# Fitting an antibody to a basic surface of RsfS

The site on the bacterial ribosomal silencing factor RsfS posed a problem of mixed chemistry. It was crowded with lysines and arginines, whose charged tips attract acids while their long hydrocarbon stems can pack against nonpolar groups.

Target sequence: MKKDEFNLILEDLHKRRIPGEIKKTVQILLDKKAEKITVLKLKGLSEMTDYLVICSGNSARQNKALADAVKDNLKKELQLQPLGCEGEKLSEWILVDYVDFIINIFSADWRKKFSLEKLWMDAKRYDFSPDF

Starting antibody Fv: VH: EVQLVESGGGLVQPGGSLRLSCAASGFRLYKNLIHWVRQAPGKGLEWVASIDPLFGETSYADSVKGRFTISADTSKNTAYLQMNSLRAEDTAVYYCAREPGLGGDEEDLNVMAYWGQGTLVTVSS VL: DIQMTQSPSSLSASVGDRVTITCRASQSIDDYLAWYQQKPGKAPKLLIYSASSLQSGVPSRFSGSRSGTDFTLTISSLQPEDFATYYCQQVEEFPLTFGQGTKVEIK

Structure prediction before any mutation:
């Protein structure tokens, strides 16, 4: 990602009316070069959670690193720990559950298959990556 | 009971400085966004600045960028607006307002539900 | 930046009249619009959030609606305490922006 492009995405993130914990999560994912970062607002549409954060790494190894970076930084900076974390062994689809928001880190194949963006097409959507 | 009390307004010459305070009671500052909104005499409402104390994020209107600084001291449950290089067009009643944050009551999403009484700032020679 | 064009700038009405005030957003803001009432010498008071939801404690004669980027505040039967200035505000993104206001005066 080019430096000017990164700064424009950060400016867009900062102007949005998204909860601070989720903005911090997106910033961590951007810093660790996650791809296709999408936030879906489910409040009023689902009782499961208020927000979904969806992103992809380039490999299972990067998916694991993204999950670790989010958990470590949210614990360090905001004293937040997840209720649960699933899928780390294979790292093709990692789910990190913070109750009020859930982070989904997909491989490209799993992201196409599940297509959470299409499942929740009525949700307010924010994209924080080029080429969405 | 939720209350916001502004203070620190007064008469100041152009180029001068003032620091406004917004003392909060009945809620904790860090779970809320705090806004400053001003109203020039006989004019409409103008948003000035916002702070998210939890994330530390601030936003400013273009008319005040570089001159005004919003801050919060969560230990004192108080937000501040430092106003430097004041101009005549900054003359207004300054309100602070509370926007409830995520994880609380969903009924007040993204809105300034609670306002203080305002404090008058007059910038005049 | 998102601009809010509010109309009319003022109107005169009698007790019992139906009053309609409009705001237009310069771009889509979904339902992220609030309406406020302000009386002289007082802070604004929230009336409507999310374009059409009535804030707790606000009389049911107040209602809000949306059609695309056009938003309407309606007072179905004006009461003496409703003579005030009304503002819309978009809350979709920073910078937050208000309409210019509508002063509702006694006829």
């Amino acid at each position: 990602m080019k430096k000017d492009e990164f700064n424009l995405i950060l400016e867009d993130l900062h102007k949005r009316r998204i909860p601070g914990e989720i903005k911090k999560t997106v910033q961590i994912l951007l810093d660790k070069k996650a791809e296709k970062i999408t936030v879906l607002k489910l409040k009023g549409l689902s009782e499961m959670t208020d927000y979904l954060v969806i992103c992809s790494g380039n490999s299972a190894r990067q998916n694991k690193a993204l999950a670790d970076a989010v958990k470590d930084n949210l614990k360090k900076e905001l004293q937040l720990q997840p209720l649960g974390c699933e899928g780390e062994k294979l790292s093709e689809w990692i789910l990190v559950d913070y109750v009020d928001f859930i982070i989904n880190i997909f491989s490209a194949d799993w992201r196409k298959k599940f297509s959470l963006e299409k499942l929740w097409m009525d949700a307010k959507r924010y994209d924080f990556s080029p080429d969405f | 009971e939720v209350q916001l009390v502004e203070s620190g307004g007064g008469l100041v010459q152009p180029g001068g400085s003032l620091r406004l305070s917004c003392a909060a009671s009945g809620f904790r500052l860090y779970k809320n966004l705090i806004h400053w909104v001003r109203q020039a005499p006989g004019k409409g409402l103008e948003w000035v600045a916002s702070i998210d104390p939890l994330f530390g994020e601030t936003s400013y209107a273009d008319s005040v960028k570089g001159r005004f600084t919003i801050s919060a001291d969560t230990s004192k449950n108080t937000a501040y607006l430092q106003m430097n290089s004041l101009r005549a067009e900054d003359t207004a009643v300054y309100y602070c307002a509370r926007e409830p944050g995520l994880g609380g009551d969903e009924e007040d999403l993204n809105v300034m539900a609670y306002w203080g009484q305002g404090t008058l700032v007059t910038v005049s020679s | 930046d998102i601009q809010m064009t509010q109309s009319p700038s003022s109107l005169s009405a009698s007790v019992g009249d139906r009053v309609t005030i409009t705001c237009r957003a310069s771009q889509s803001i979904d339902d992220y619009l609030a309406w406020y009432q302000q009386k002289p010498g007082k802070a604004p008071k929230l009336l409507i959030y999310s374009a059409s939801s009535l804030q707790s404690g606000v009389p049911s004669r107040f209602s809000g609606s949306r059609s695309g980027t056009d938003f309407t505040l309606t007072i179905s039967s004006l009461q003496p305490e409703d003579f005030a200035t009304y503002y819309c505000q978009q809350v979709e993104e920073f910078p937050l922006t208000f309409g210019q206001g509508t002063k509702v005066e006694i006829k």

All structures and outcomes were computed, and none was confirmed by experiment. H: and L: mark the antibody's heavy and light chains, each numbered sequentially, and unprefixed residues belong to the target. Each mutant was built on and compared with the reference, the best design up to that point.

## 1. H:Leu109Gln/L:Asp30Asn/L:Phe94Leu

H:Leu109 grazed Lys43, and L:Asp30 formed a salt bridge with Lys124. L:Phe94 lay against Lys15 and Arg17, with a main-chain hydrogen bond to Lys15. The mutant came out level in the prediction and was not kept.

L:Leu94 preserved the phenylalanine's contacts, suggesting that the ring was dispensable. H:Gln109 settled against Lys43, while L:Asn30 lost the salt bridge, so gains and losses may have cancelled.

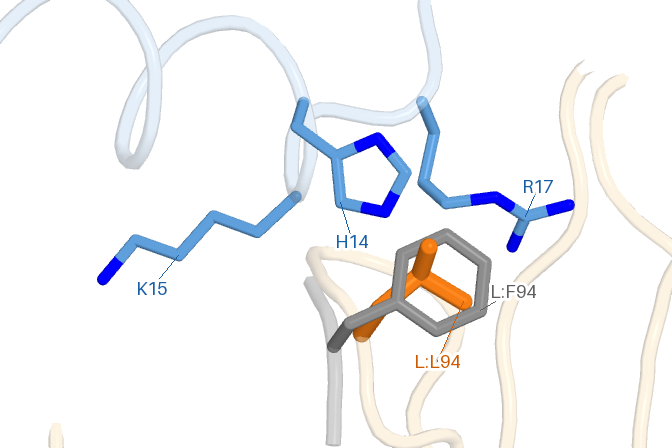
L:Phe94Leu is shown near His14, Lys15 and Arg17, with the old side chain gray, the new one orange and target residues blue. These views use one predicted model apiece and draw its polar contacts as dashes; the text counts only contacts that most of the models share.

## 2. H:Leu33Phe/H:Glu57Ala/L:Phe94Val

H:Leu33 brushed Arg17, H:Glu57 touched His14 and paired with Lys23, and L:Phe94 contacted Lys15 and Arg17. The modelled interface deteriorated sharply.

No reliable pose emerged. Alanine cannot form a salt bridge with Lys23, a plausible cost, although the other mutations may have contributed.

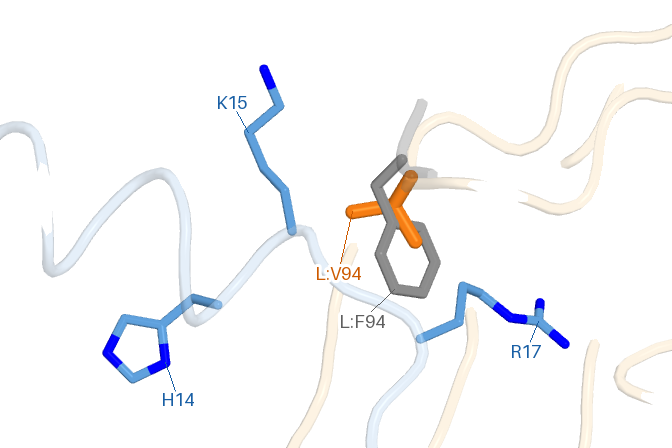
L:Phe94Val is shown with His14, Lys15 and Arg17.

## 3. H:Phe55Tyr/L:Glu93Arg

H:Phe55 rested on Gly20 and Lys24, while L:Glu93 made salt bridges with Lys15 and Arg16. The prediction was essentially unchanged, and the reference stayed.

H:Tyr55 added packing against Leu78 and a hydrogen bond to Gln27, whereas L:Arg93 put positive charge beside Arg16. Either these effects offset each other, or the glutamate had contributed little.

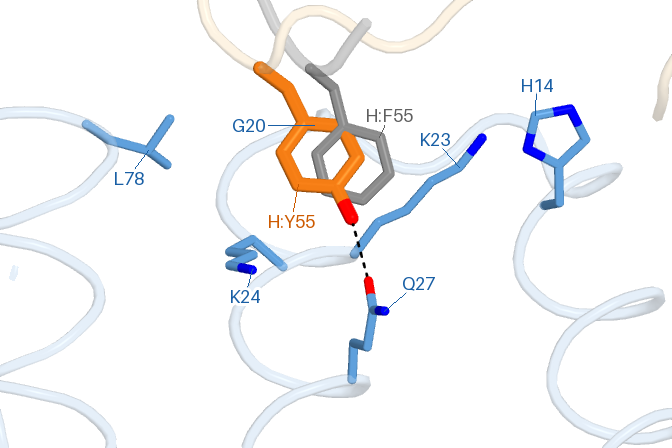
H:Phe55Tyr is shown with Gly20, Lys24, Gln27 and Leu78.

## 4. H:Asn110Tyr/L:Glu92Tyr/L:Glu93Asn

H:Asn110 leaned on Arg17. L:Glu92 paired with Arg16 and Lys124, and L:Glu93 with Lys15 and Arg16. This mutant was a far poorer predicted binder.

Its placement was too uncertain to assign contacts. Removing adjacent acids from this basic patch may have been costly, as may crowding Arg17 with a tyrosine.

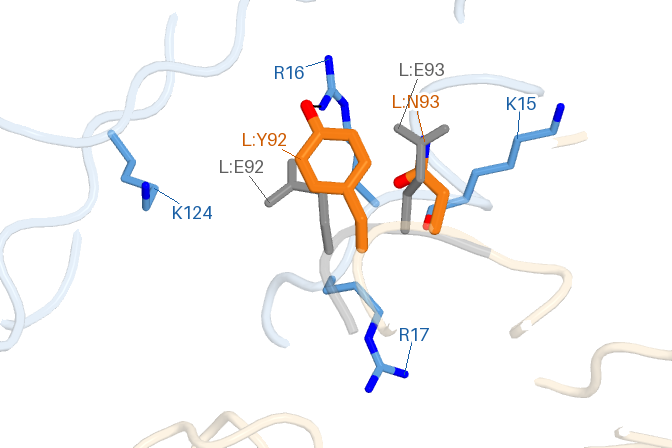
L:Glu92Tyr/L:Glu93Asn is shown with Lys15, Arg16, Arg17 and Lys124.

## 5. H:Leu102Ile/H:Leu109Val/L:Asp30Arg

H:Leu102 nestled against Pro19 and Tyr51, H:Leu109 skimmed Lys43, and L:Asp30 paired with Lys124. The mutant fell far behind in the prediction.

It could not be positioned with confidence. Repulsion between L:Arg30 and Lys124 was one possible cause, and a poor fit of β-branched residues in CDR-H3 was another.

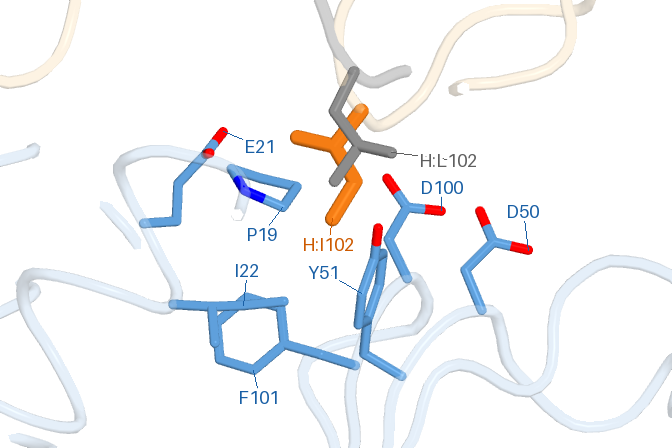
H:Leu102Ile is shown with Pro19, Tyr51 and neighboring target residues.

## 6. H:Phe55Arg/H:Glu99Leu

H:Phe55 covered Gly20 and Lys24, and H:Glu99 held Arg17 in a salt bridge. The modelled interface deteriorated greatly.

The pose was unresolved. Leucine presumably deprived Arg17 of a countercharge, while H:Arg55 may have been repelled by the helix bearing Lys23 and Lys24.

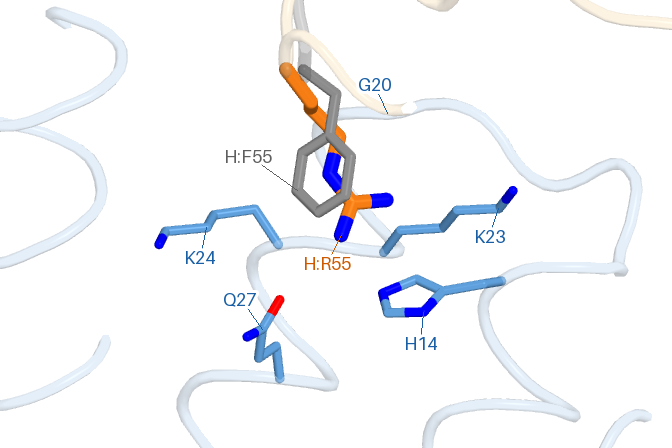
H:Phe55Arg is laid onto the reference pose beside His14, Gly20, Lys23, Lys24 and Gln27.

## 7. H:Asp52Thr/H:Glu57Ile/L:Glu93Gln

H:Asp52 scarcely reached Gly20, H:Glu57 engaged His14 and Lys23, and L:Glu93 paired with Lys15 and Arg16. A much poorer predicted binder resulted.

No dependable arrangement was found. As in mutant 2, the acid facing Lys23 was gone, which hinted at its importance, though the broader loss of negative charge could also have been responsible.

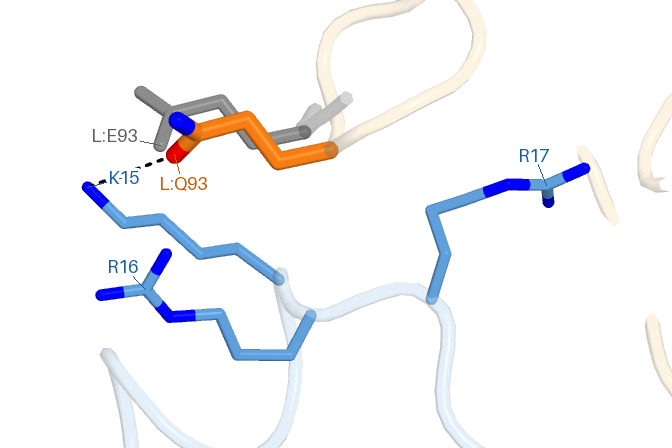
L:Glu93Gln is shown with Lys15, Arg16 and Arg17.

## 8. L:Glu93Ile/L:Phe94Leu

In CDR-L3, L:Glu93 formed salt bridges with Lys15 and Arg16, and L:Phe94 lay against Lys15 and Arg17. The modelled interface improved, and this mutant became the reference.

L:Ile93 packed against Lys15 and Arg16, and L:Leu94 retained the earlier contacts. Elsewhere, H:Asn110 gained a hydrogen bond to the Arg17 backbone and L:Tyr32 lost its bond to Lys41. The leucine and these shifts had also appeared in mutant 1 without net benefit, so isoleucine was the likelier contributor, though it was never tested alone. Covering the hydrocarbon stems may have been worth more than the salt bridges.

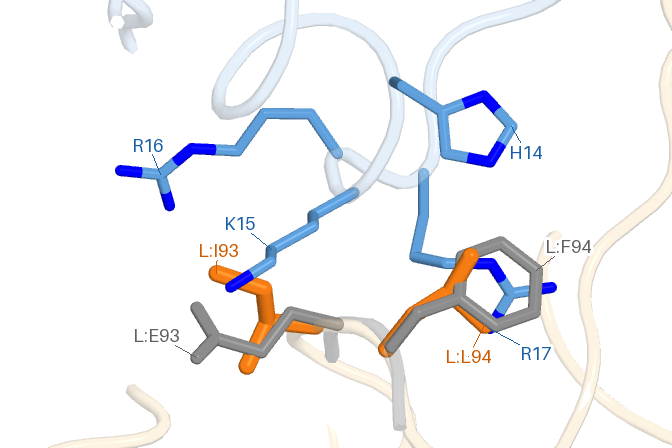
L:Glu93Ile/L:Phe94Leu is shown with His14, Lys15, Arg16 and Arg17.

## 9. H:Leu54Lys/H:Glu107Asp/H:Asn110Arg

H:Leu54 made only glancing contact with Glu21, as did H:Glu107 with Lys43. H:Asn110 touched Arg17 and hydrogen-bonded to its backbone. The mutant came out ahead in the prediction, and its mutations were carried forward.

H:Lys54 formed a salt bridge with Glu21, and H:Asp107 with Lys43. H:Arg110 kept the asparagine's contacts but brought positive charge near Arg17 and Lys41. The new charge pairs probably outweighed any repulsion.

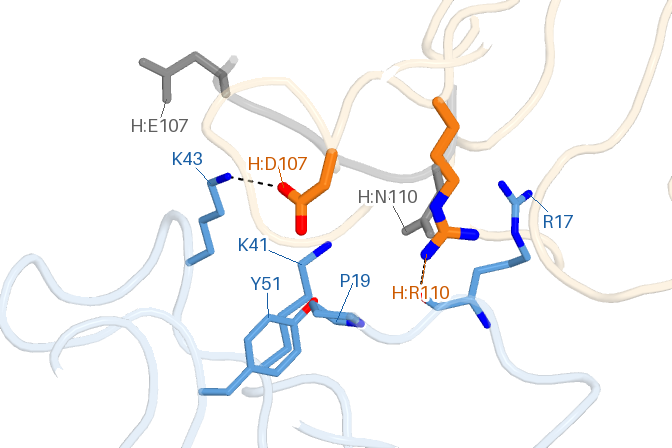
H:Glu107Asp/H:Asn110Arg is shown with Arg17, Pro19, Lys41, Lys43 and Tyr51.

## 10. H:Thr58Leu/H:Glu99Arg/H:Asp105Asn

The H:Thr58 backbone hydrogen-bonded to His14, H:Glu99 paired with Arg17, and H:Asp105 grazed Lys43. The modelled interface deteriorated severely.

H:Leu58 kept the backbone bond and H:Asn105 hydrogen-bonded to Lys43, but H:Arg99 found no stable partner. The pose shifted, and the salt bridges from H:Asp107 to Lys43 and H:Asp108 to Lys41 disappeared. Together with mutant 6, this suggested that Arg17 needed the acid at H:99.

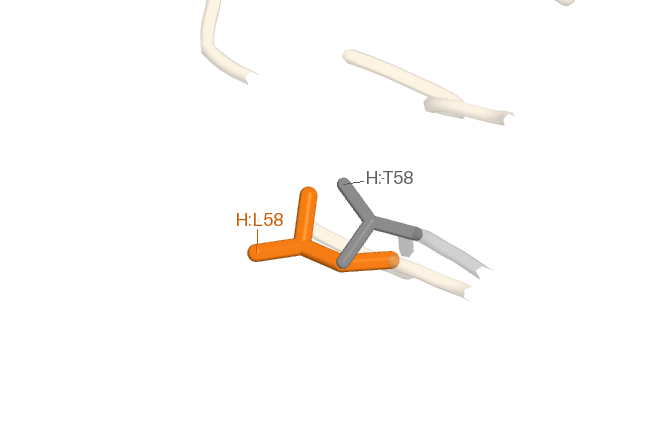
H:Thr58Leu is shown with no target residue near enough to be drawn.

## 11. L:Glu92Trp/L:Ile93Gln

L:Glu92 paired with Lys124, and L:Ile93 lay across Lys15 and Arg16. In the prediction, this mutant finished far behind.

L:Trp92 traded the salt bridge for packing against Arg16, and L:Gln93 touched only Lys15. L:Asp31 picked up Lys124, apparently without compensating. Mutant 4 had likewise removed L:Glu92 and placed an amide at L:93, so either change could have been responsible.

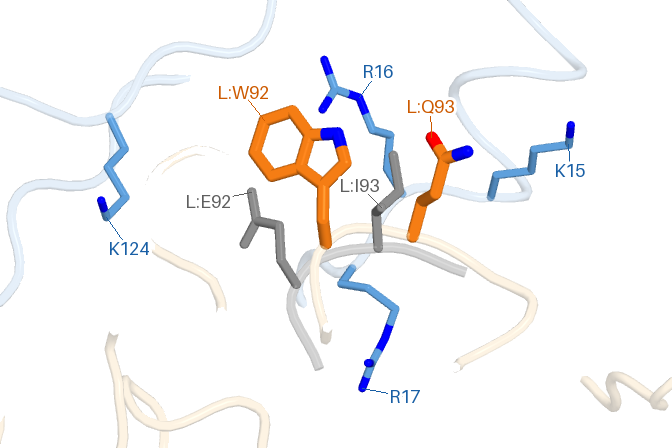
L:Glu92Trp/L:Ile93Gln is shown with Lys15, Arg16, Arg17 and Lys124.

## 12. H:Phe55Glu/H:Thr58Val/H:Gly104Gln

H:Phe55 sat against Gly20, Glu21 and Leu78. The backbones of H:Thr58 and H:Gly104 hydrogen-bonded to His14 and Lys43, respectively. The mutant was a poorer predicted binder.

H:Glu55 lost Leu78 and placed negative charge beside Glu21, and the backbone bonds vanished. This corner seemed better suited to a ring than a charge, and glycine's flexibility may have helped CDR-H3 reach Lys43.

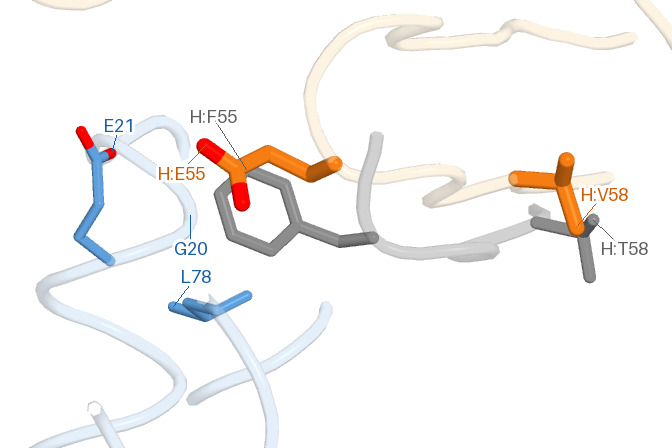
H:Phe55Glu/H:Thr58Val is shown with Gly20, Glu21 and Leu78.

## 13. H:Arg28Thr/H:Asp52Gln/L:Tyr32Asp

H:Arg28 and H:Asp52 had no persistent target contacts, while L:Tyr32 in CDR-L1 hydrogen-bonded to Lys41. This mutant was a better predicted binder and became the reference.

L:Asp32 formed a salt bridge with Lys124, and the new heavy-chain residues remained unengaged. L:Leu96 gained packing against Arg17 as H:Arg110 and L:Leu94 lost theirs, and H:Asp108 released Lys41. Extra negative charge around Lys124 was the most visible explanation, although indirect effects of the other mutations remained possible.

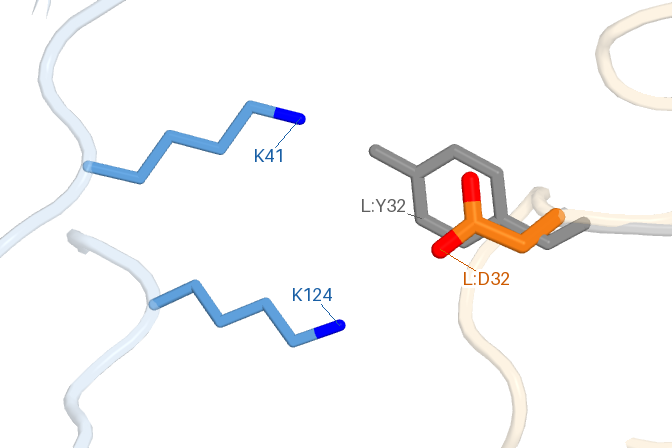
L:Tyr32Asp is shown with Lys41 and Lys124.

## 14. H:Glu106Phe/L:Val91Trp

H:Glu106 had no regular target partner, and the L:Val91 backbone hydrogen-bonded to Arg17. The mutant came out behind in the prediction.

H:Phe106 gained no lasting contact, and L:Trp91 merely brushed Arg17. H:Leu102 also lost Arg17, and H:Asp108 its salt bridge with Lys43. The bulky indole may have disturbed the fit around Arg17.

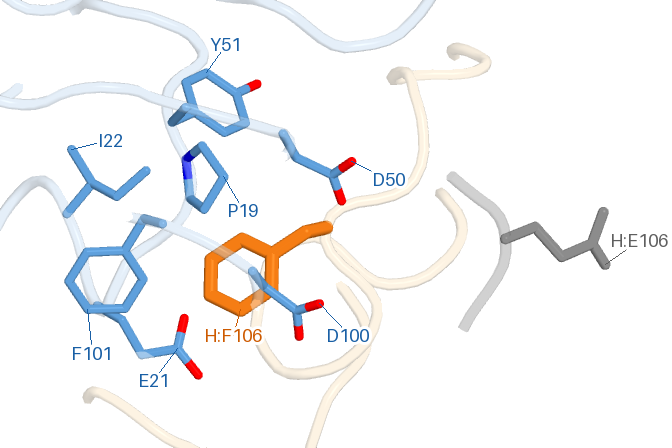
H:Glu106Phe is shown near Pro19, Glu21 and Tyr51, with the reference laid onto the mutant's pose.

## What the predictions favored

Mutant 13, which also carried the mutations of mutants 8 and 9, was the best design. It was a far better predicted binder than the start, with an interface modelled at moderate confidence.

Final sequence: VH: EVQLVESGGGLVQPGGSLRLSCAASGFTLYKNLIHWVRQAPGKGLEWVASIQPKFGETSYADSVKGRFTISADTSKNTAYLQMNSLRAEDTAVYYCAREPGLGGDEDDLRVMAYWGQGTLVTVSS VL: DIQMTQSPSSLSASVGDRVTITCRASQSIDDDLAWYQQKPGKAPKLLIYSASSLQSGVPSRFSGSRSGTDFTLTISSLQPEDFATYYCQQVEILPLTFGQGTKVEIK

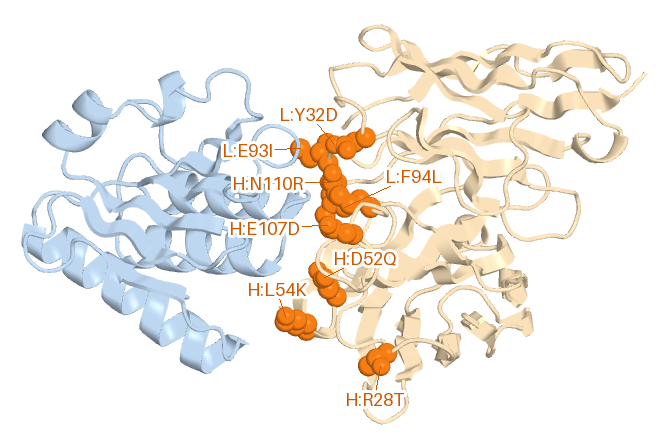
The final complex is shown with the target pale blue, the binder pale orange and side chains differing from the start as orange spheres.

Because mutations always came in groups, individual preferences remained inferences. The predictions favored acids facing the basic residues: H:Glu99 at Arg17, H:Glu57 at Lys23, H:Asp107 and H:Asp108 at Lys43, and L:Asp30, L:Asp32 and L:Glu92 around Lys124. The acidic Glu21 was matched by a lysine at H:54.

Between these charges they favored nonpolar packing, with isoleucine at L:93 against Lys15 and Arg16, leucine or phenylalanine at L:94, leucine at H:102 beside Pro19, and an aromatic ring at H:55 over Gly20. They disfavored combinations that removed the acids at H:57, H:99 or L:92, reversed the charge at L:30, placed a charge at H:55, or added bulk at L:91 beside Arg17.